Side-chain preferences of a nanobody directed at a putative quinol monooxygenase

A helical glutamine, hydrogen-bonded by the binder and flanked by its tryptophans, marks the centre of this site on a putative quinol monooxygenase from an uncultured Paracoccus species. The binder is a 112-residue nanobody, numbered sequentially and not by an antibody scheme. All structures and binding outcomes here are computed, not measured.

Target sequence: MIVVIGTLLLRPGAATQIEDALKILMPRACKDDGRLSHDLSGDIKYWDLTHFAERWRDRASVEAHNAQPYRAAFQADAQPYLAEAPEIAIYEVSAN

Starting nanobody: EVQLVESGGGLVQAGGSLRLSCVASGITFDIYNMAWYRQPPGNERDWVATIAGGYTNYADSVKGRFTVSRDNAKNTLYLQMNSLEPEDTATYYCWDWNRSIWGQGTLVTVSS

Backbone model:
Amino acid sequence: MIVVIGTLLLRPGAATQIEDALKILMPRACKDDGRLSHDLSGDIKYWDLTHFAERWRDRASVEAHNAQPYRAAFQADAQPYLAEAPEIAIYEVSAN
Amino acid sequence: EVQLVESGGGLVQAGGSLRLSCVASGITFDIYNMAWYRQPPGNERDWVATIAGGYTNYADSVKGRFTVSRDNAKNTLYLQMNSLEPEDTATYYCWDWNRSIWGQGTLVTVSS
Repeated sequence: MIVVIGTLLLRPGAATQIEDALKILMPRACKDDGRLSHDLSGDIKYWDLTHFAERWRDRASVEAHNAQPYRAAFQADAQPYLAEAPEIAIYEVSAN
Repeated sequence: EVQLVESGGGLVQAGGSLRLSCVASGITFDIYNMAWYRQPPGNERDWVATIAGGYTNYADSVKGRFTVSRDNAKNTLYLQMNSLEPEDTATYYCWDWNRSIWGQGTLVTVSS
């Protein structure tokens, strides 16, 4: 199982633009083969910080998702509204 | 293991041009979702340009002067910088969105 955890730090005033981009992204992302979950949340302390967590069956499923045109479109649309590069960590988790 | 290596930086006169390269080594994947950032001396990293899939986007400060492109067969990302200005002086980094990895950077110095 692959776990992807990350954050998006928004530029001031960018919440609407990022929310609009996420509304396009989320319905398409839910149809990815091998996706087990996709959680998005706003940080309680920092209103400009969005957290995400994803669970995937295997590394091949993540790589297929990363190659999808809708993923590329999200980056291109969102990048101007991010205060910094997204922080992303990828973990491989063994199942027992 | 994945490494990103930038090259092509140097000293250039204002109004000049440079082309930066970023080569992805140690991977079998293409450079699908990439961006350029720059860090001016004594400042934080700023976004410059994105190339992801068939999409490109640019920071307002570089629109019309900079062009991002790639050669997937060579796993190489390019940044063509034209009409360079002293405020373009920075260390330029390529960044892979999907893997969250940075190159080591290449220094561009624009003299007046």

That glutamine, target Gln79, bonds to binder Tyr37 and Thr50 and lies against binder Trp47 and Trp97. The nanobody's CDR2 loop covers target Ala72, Ala73 and Ala76, while CDR3 reaches from target Asn66 and Arg71 to Ile88. Each step mutates the reference, meaning the best nanobody so far, and is judged against it.

The first step pairs p.Phe29Ser with p.Asn98Trp: predicted binding deteriorates. In CDR1, serine keeps little of the phenylalanine's contact with target Glu63. In CDR3, tryptophan retains target Asn66 and reaches Val4, Val62, His65 and Ile90, but surrenders the hydrogen bond to target Arg71. The wider packing apparently does not repay these losses.

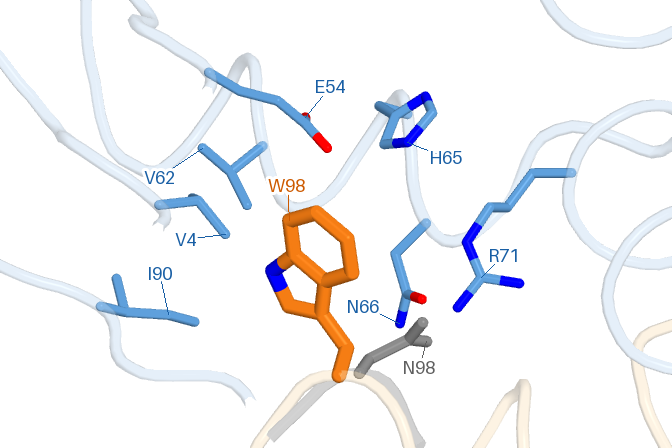
Mutation p.Asn98Trp, with the old side chain gray, the new one orange, and target residues including His65, Asn66 and Arg71 blue. In every panel, a dashed line is a polar contact in that particular model; only those that persist from model to model count as bonds in the text.

The predicted effect of p.Asn33Ile with p.Thr50Gly is much weaker binding. Asn33 in CDR1 normally bonds to the backbone of target Asn66, while Thr50 in CDR2 rests on target Gln75 and bonds to Gln79. Neither replacement offers a side-chain hydrogen bond, which may matter, although the variant cannot be placed reliably on the target.

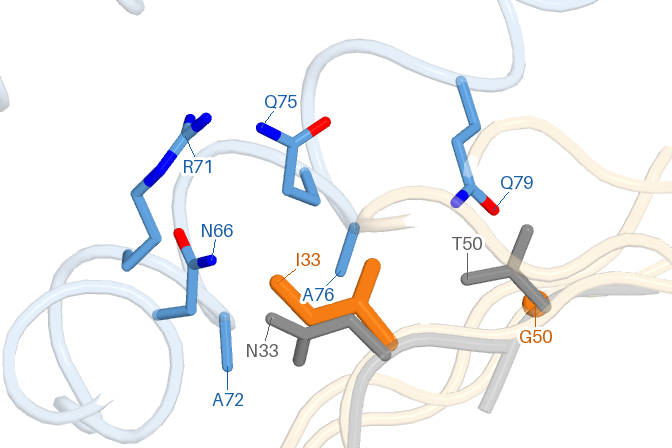
Mutations p.Asn33Ile and p.Thr50Gly with target Asn66, Gln75 and Gln79.

A variant carrying p.Tyr32Trp, p.Thr50Tyr and p.Trp95Asp is assessed next, and its predicted binding is far worse. No dependable complex emerges. Larger rings may crowd target Ala67, where Tyr32 lay, and Gln75, where Thr50 lay, while aspartate is a poor substitute for the CDR3 indole covering target Ala85 and Pro86.

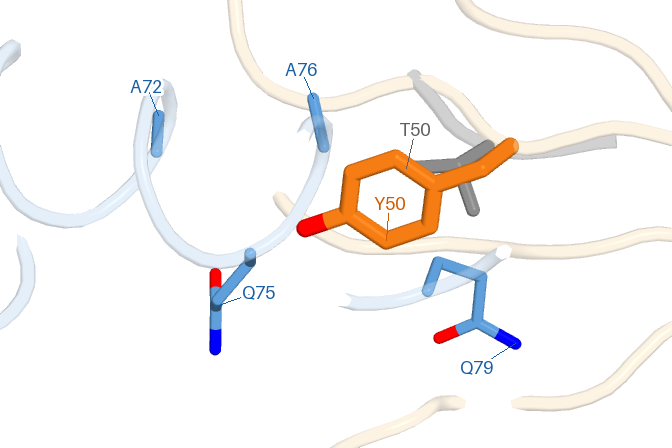
Mutation p.Thr50Tyr with target Ala72, Gln75, Ala76 and Gln79.

Following p.Tyr32Arg and p.Thr50Arg, the modelled complex shows greatly impaired binding. Its geometry is uncertain, but both long, charged side chains replace residues whose target partners are neutral: Ala67 for the tyrosine, Gln75 and Gln79 for the threonine. Unpaired charge is one plausible cost.

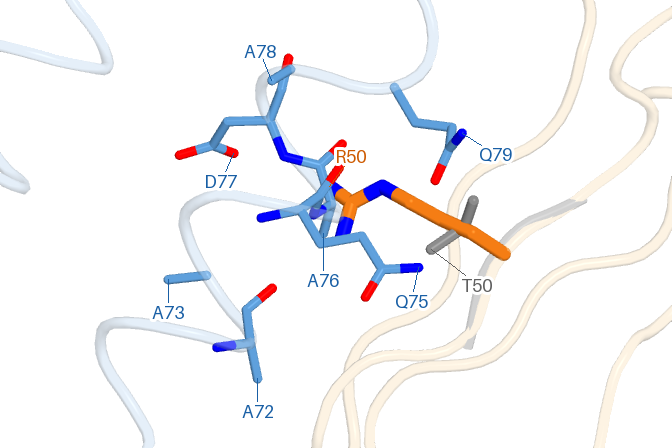
Mutation p.Thr50Arg, superimposed on the reference pose, with target Gln75, Ala76 and Gln79.

The next step combines p.Ala35Ser and p.Thr50Ser: computed binding deteriorates. Both serines bond to target Gln79, which Ala35 in CDR1 only grazed, yet binder positions 50 and 52 cease to pack against target Gln75. Binder Asn33 also switches from target Asn66 to Gln75. An added hydrogen bond seems insufficient to offset this rearrangement.

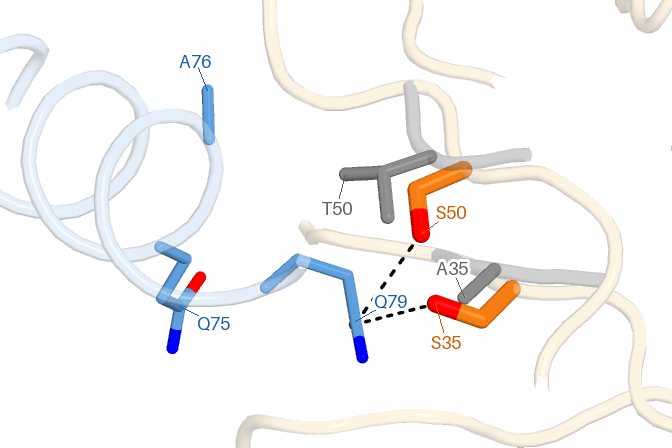
Mutations p.Thr50Ser and p.Ala35Ser with target Gln75, Ala76 and Gln79.

Together, p.Asn57Ser and p.Ser100Glu are expected to make binding much weaker. The variant has no trustworthy orientation, so any explanation is tentative. Serine may be too short to preserve the CDR2 bond to the backbone of target Ala76, and glutamate may be too long for the place Ser100 occupies against target Ile88.

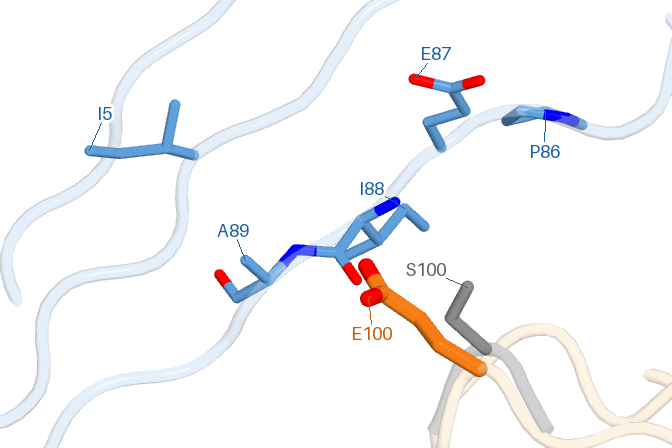
Mutation p.Ser100Glu, superimposed on the reference pose, with target Pro86, Glu87 and Ile88.

Compared with the reference, the variant bearing p.Tyr32Phe and p.Asn98Leu is predicted to bind worse. Phe32 no longer rests steadily on target Ala67. Leu98 still meets target Asn66 but cannot bond to Arg71, and binder Trp97 exchanges target Phe74 for Ile88. As with tryptophan at position 98, the arginine loses a polar partner, which may contribute.

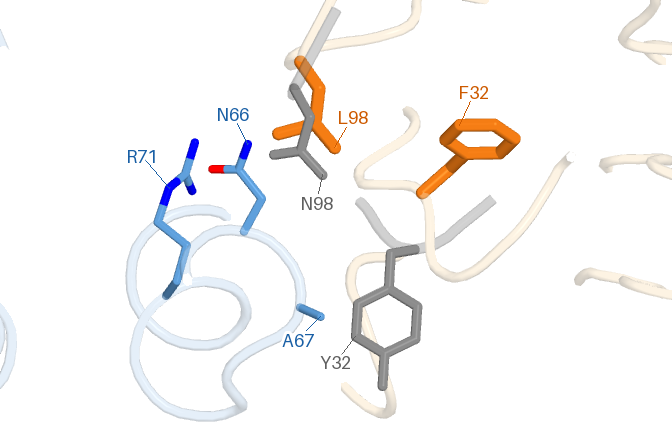
Mutations p.Asn98Leu and p.Tyr32Phe with target Asn66, Ala67 and Arg71.

After p.Phe29Tyr and p.Arg99Leu, modelled binding is essentially unchanged. Tyr29 loses steady contact with target Glu63, and Leu99 in CDR3 merely brushes target Ile90, whereas the arginine had no lasting partner. Neither original side chain appears essential, but without a gain the starting design remains the reference.

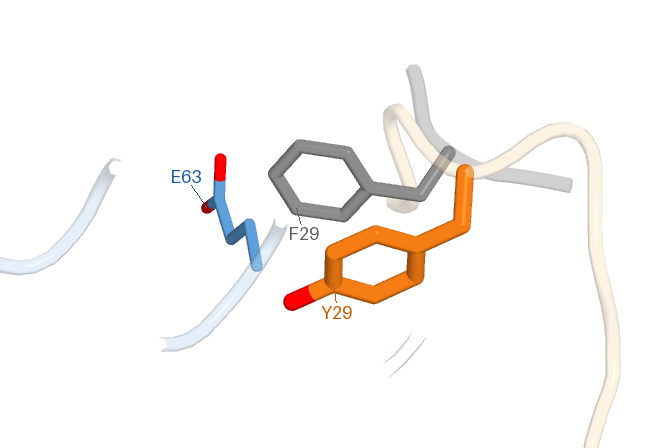
Mutation p.Phe29Tyr with target Glu63.

Another step brings p.Tyr55Trp, p.Trp95Asn and p.Arg99Tyr: predicted binding declines. Trp55 in CDR2 keeps the target's alanine patch and adds Pro69. Tyr99 newly bonds to target Asn66 and lies against Ile90, and binder Ser100 bonds to the backbone of target Pro86. Asn95, however, abandons most of the packing on target Ala85 and Pro86, a loss that may outweigh those additions.

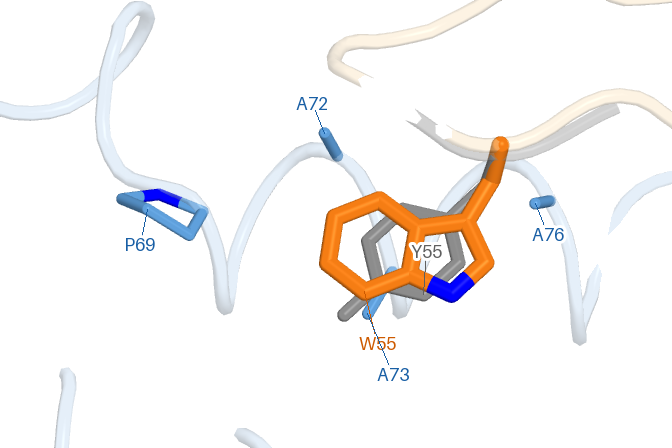
Mutation p.Tyr55Trp with target Pro69, Ala72, Ala73 and Ala76.

In combination, p.Asn33Tyr and p.Thr50Leu are predicted to weaken binding. Tyr33 preserves the backbone bond to target Asn66 and spreads onto Arg71 and Ala72. Leu50 touches target Gln75, Ala76 and Gln79 but lacks the threonine's hydroxyl, and binder Trp97 withdraws from target Phe74 and Gln79. Poorer engagement of the central glutamine is a possible cause.

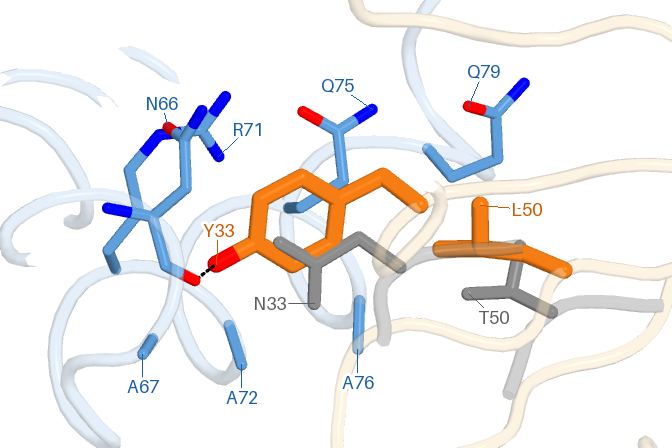
Mutations p.Asn33Tyr and p.Thr50Leu with target Asn66, Arg71, Gln75 and Gln79.

When p.Asn33Asp, p.Tyr55Phe and p.Asn98Leu are evaluated together, computed binding is worse. Asp33 trades the backbone bond at target Asn66 for a salt bridge to Arg71, while Leu98 gives up its position's bond to that arginine. Phe55 loses target Ala76, and binder Thr50 and Ala52 leave target Gln75. The new ion pair does not appear to compensate.

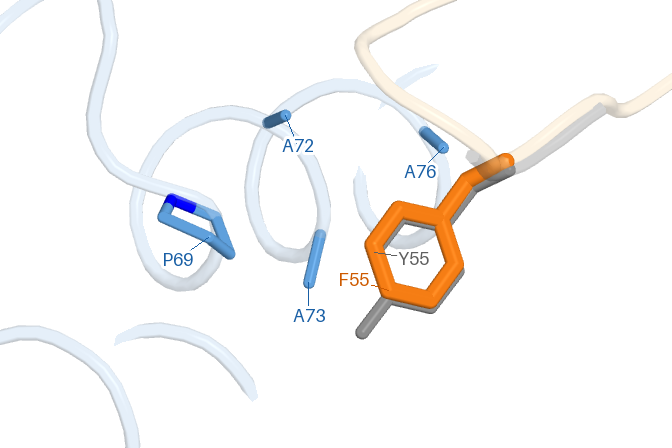
Mutation p.Tyr55Phe with target Pro69, Ala72, Ala73 and Ala76.

Following p.Phe29Ser, p.Ala52Ser and p.Asn98Trp, predicted binding is severely impaired. Ser29 and Trp98 behave as in the first step, so the deeper decline points to Ser52 in CDR2. It keeps the alanine's packing and adds bonds to target Gln75 and the Ala72 backbone, while binder Trp97 loses target Phe74. These contacts hardly explain the result, though burying a hydroxyl may be costly.

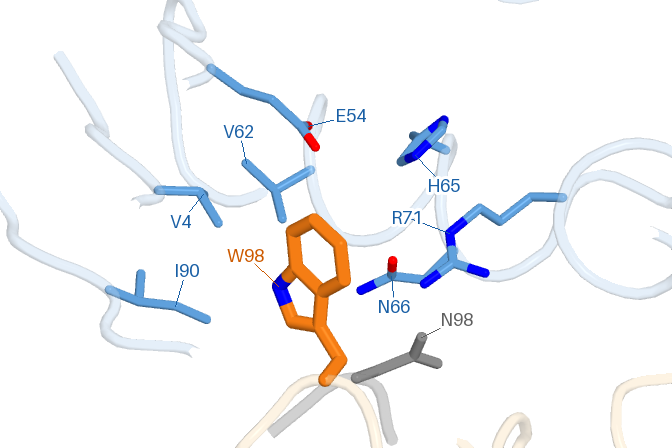
Mutation p.Asn98Trp with target Val4, Val62, His65, Asn66 and Ile90.

A further step joins p.Phe29Ser, p.Arg99Tyr and p.Ser100Ala: modelled binding deteriorates. Ser29 disengages from target Glu63, Tyr99 only skims target Ile90, and Ala100 maintains the contact with target Ile88. Binder Trp97 gains target Ile88 but loses Gln79. The losses at Glu63 and Gln79 could each contribute.

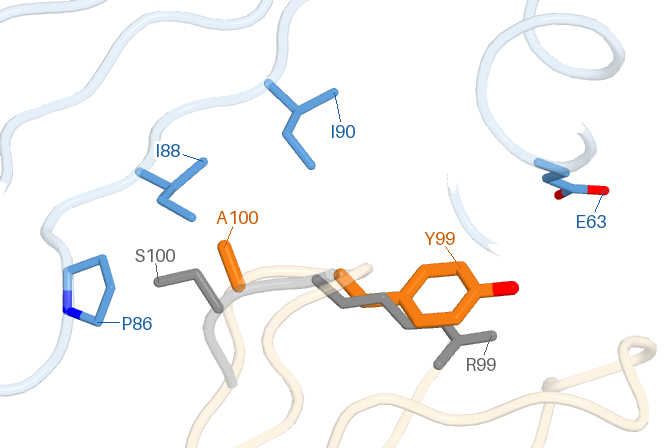
Mutations p.Ser100Ala and p.Arg99Tyr with target Pro86, Ile88 and Ile90.

With p.Tyr55Phe and p.Trp97Gln, binding is expected to become much weaker, and no convincing arrangement is found. Trp97 in CDR3 ordinarily spans target Phe74, Gln75, Gln79, Leu82 and Pro86, a surface glutamine could scarcely cover. Since Phe55 still allowed a defined complex earlier, the missing indole is the stronger suspect, although it is not tested alone.

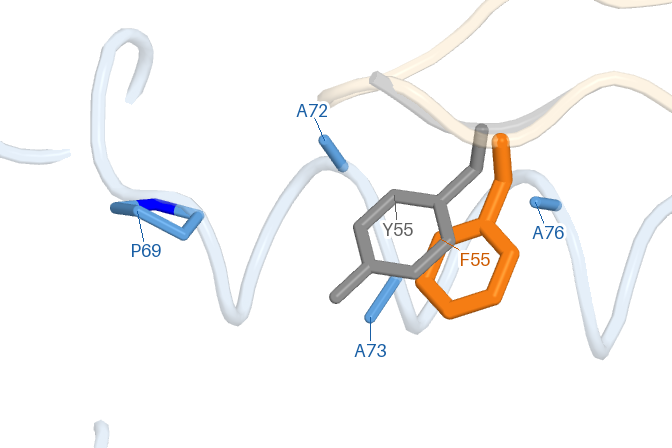
Mutation p.Tyr55Phe, superimposed on the reference pose, with target Ala72, Ala73 and Ala76.

The CDR2 variant comprising p.Gly53Ala, p.Tyr55Lys and p.Asn57Thr is predicted to bind far worse, and its placement is unresolved. Alanine adds bulk where glycine grazed target Ala72, lysine replaces the ring on the alanine patch with a flexible cation, and threonine may miss the backbone of target Ala76. Any of these could unsettle the loop.

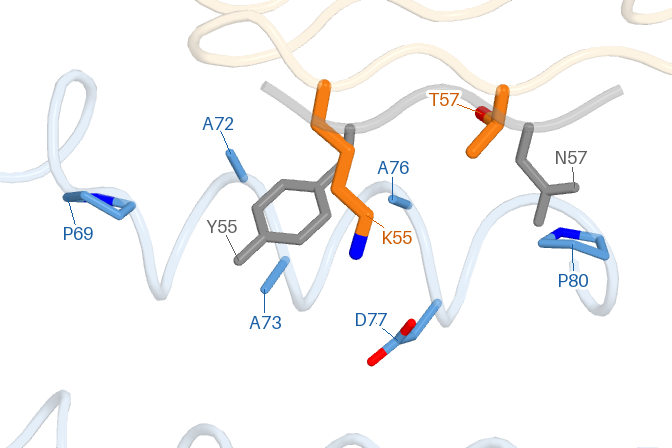
Mutations p.Tyr55Lys and p.Asn57Thr with target Ala72, Ala73, Ala76 and Pro80.

After p.Phe29Tyr, p.Ala35Asn and p.Ala52Leu, computed binding is greatly impaired, with no reliable structure to inspect. Tyr29 was tolerated earlier, which directs suspicion to the former alanines. Position 35 lies near target Gln75 and Gln79, and position 52 against target Ala72 and Gln75, where larger side chains may not fit.

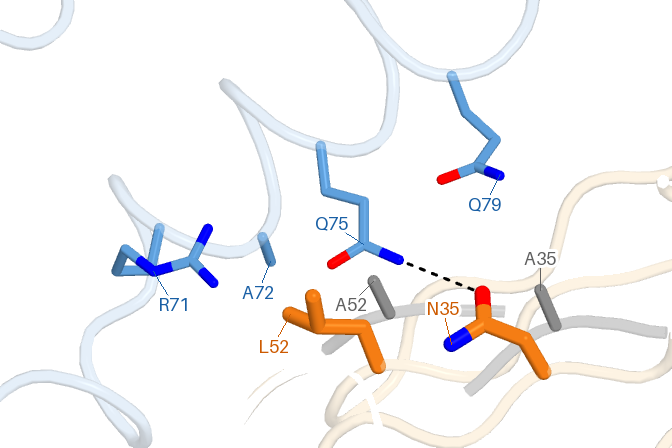
Mutations p.Ala52Leu and p.Ala35Asn with target Ala72, Gln75 and Gln79.

The next step pairs p.Phe29Arg with p.Asn33Ser: predicted binding improves. Arg29 packs against target Glu63 as phenylalanine did and adds a salt bridge. Ser33 gives up the backbone of target Asn66 to bond with Gln75, as binder Asn98 now also does. These polar gains may outweigh the packing that CDR2 loses on target Gln75 and Ala76. Both mutations are carried into the new reference.

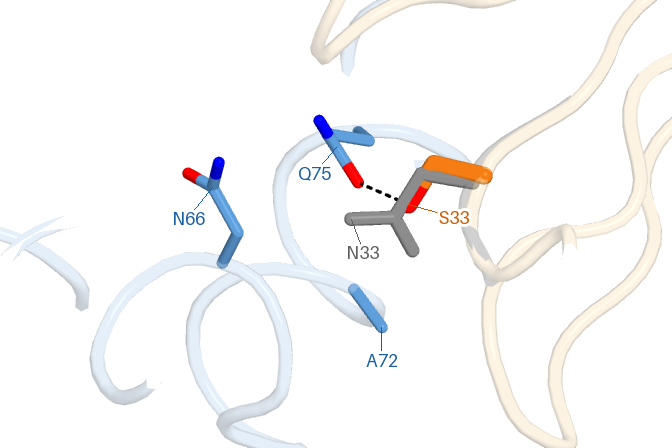
Mutation p.Asn33Ser with target Asn66, Ala72 and Gln75.

The expected effect of adding p.Asn57Val, p.Asn98Asp and p.Ser100Asp to this reference is stronger binding. Val57 exchanges the backbone bond at target Ala76 for packing on Gln79 and Pro80. Asp98 stays against target Asn66 and replaces hydrogen bonds to Arg71 and Gln75 with a salt bridge to Arg71. Asp100 keeps the packing and backbone bond that Ser100 makes with target Ile88 in this reference, and binder Tyr55 regains target Ala76. Charge pairing and nonpolar contact may both help, and all three mutations are retained.

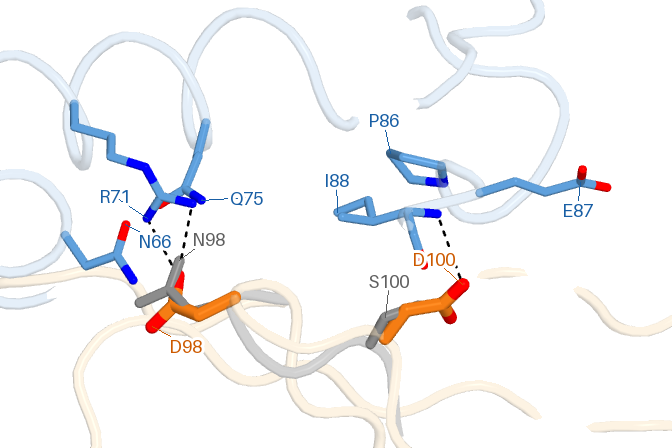
Mutations p.Asn98Asp and p.Ser100Asp with target Asn66, Arg71 and Ile88.

The best design therefore carries p.Phe29Arg, p.Asn33Ser, p.Asn57Val, p.Asn98Asp and p.Ser100Asp. It is predicted to bind far better than the starting nanobody, with a confidently modelled interface. In that structure Arg29 still lies against target Glu63, although their salt bridge is no longer evident.

Final nanobody: EVQLVESGGGLVQAGGSLRLSCVASGITRDIYSMAWYRQPPGNERDWVATIAGGYTVYADSVKGRFTVSRDNAKNTLYLQMNSLEPEDTATYYCWDWDRDIWGQGTLVTVSS

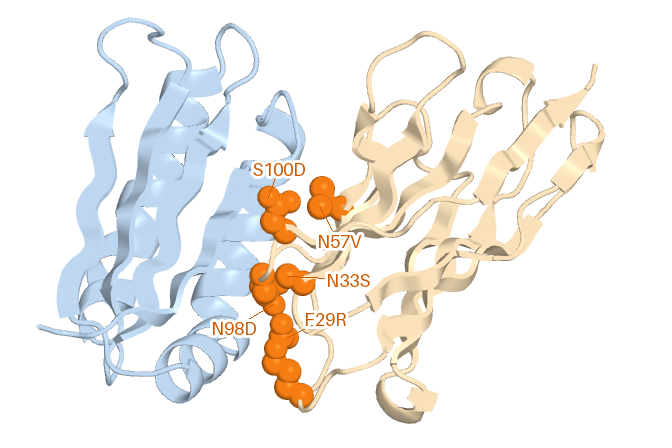
The whole final complex, with the target pale blue, the binder pale orange, and side chains that differ from the start as orange spheres.

The predictions favor a binder that preserves its aromatic core: Trp97 across target Gln75, Gln79, Leu82 and Pro86, Trp95 on target Ala85 and Pro86, and Tyr55 over the alanine patch. Framework Tyr37, Trp47 and Trp102 complete this surface but were never varied. Against the helix, the preferred binder residues are compact, with Ser33 bonding to target Gln75, Thr50 bonding to target Gln79, and alanine at positions 35 and 52.

Around this core, the favored combination places Arg29 beside target Glu63, Asp98 against target Arg71, Val57 on target Pro80 and Asp100 at the backbone of target Ile88. Because these arrive in groups, their individual shares are unknown. The predictions disfavor variants that shrink the CDR3 tryptophans, replace Thr50 or Ala52, or put a hydrophobic residue at position 98, even when new contacts appear in return.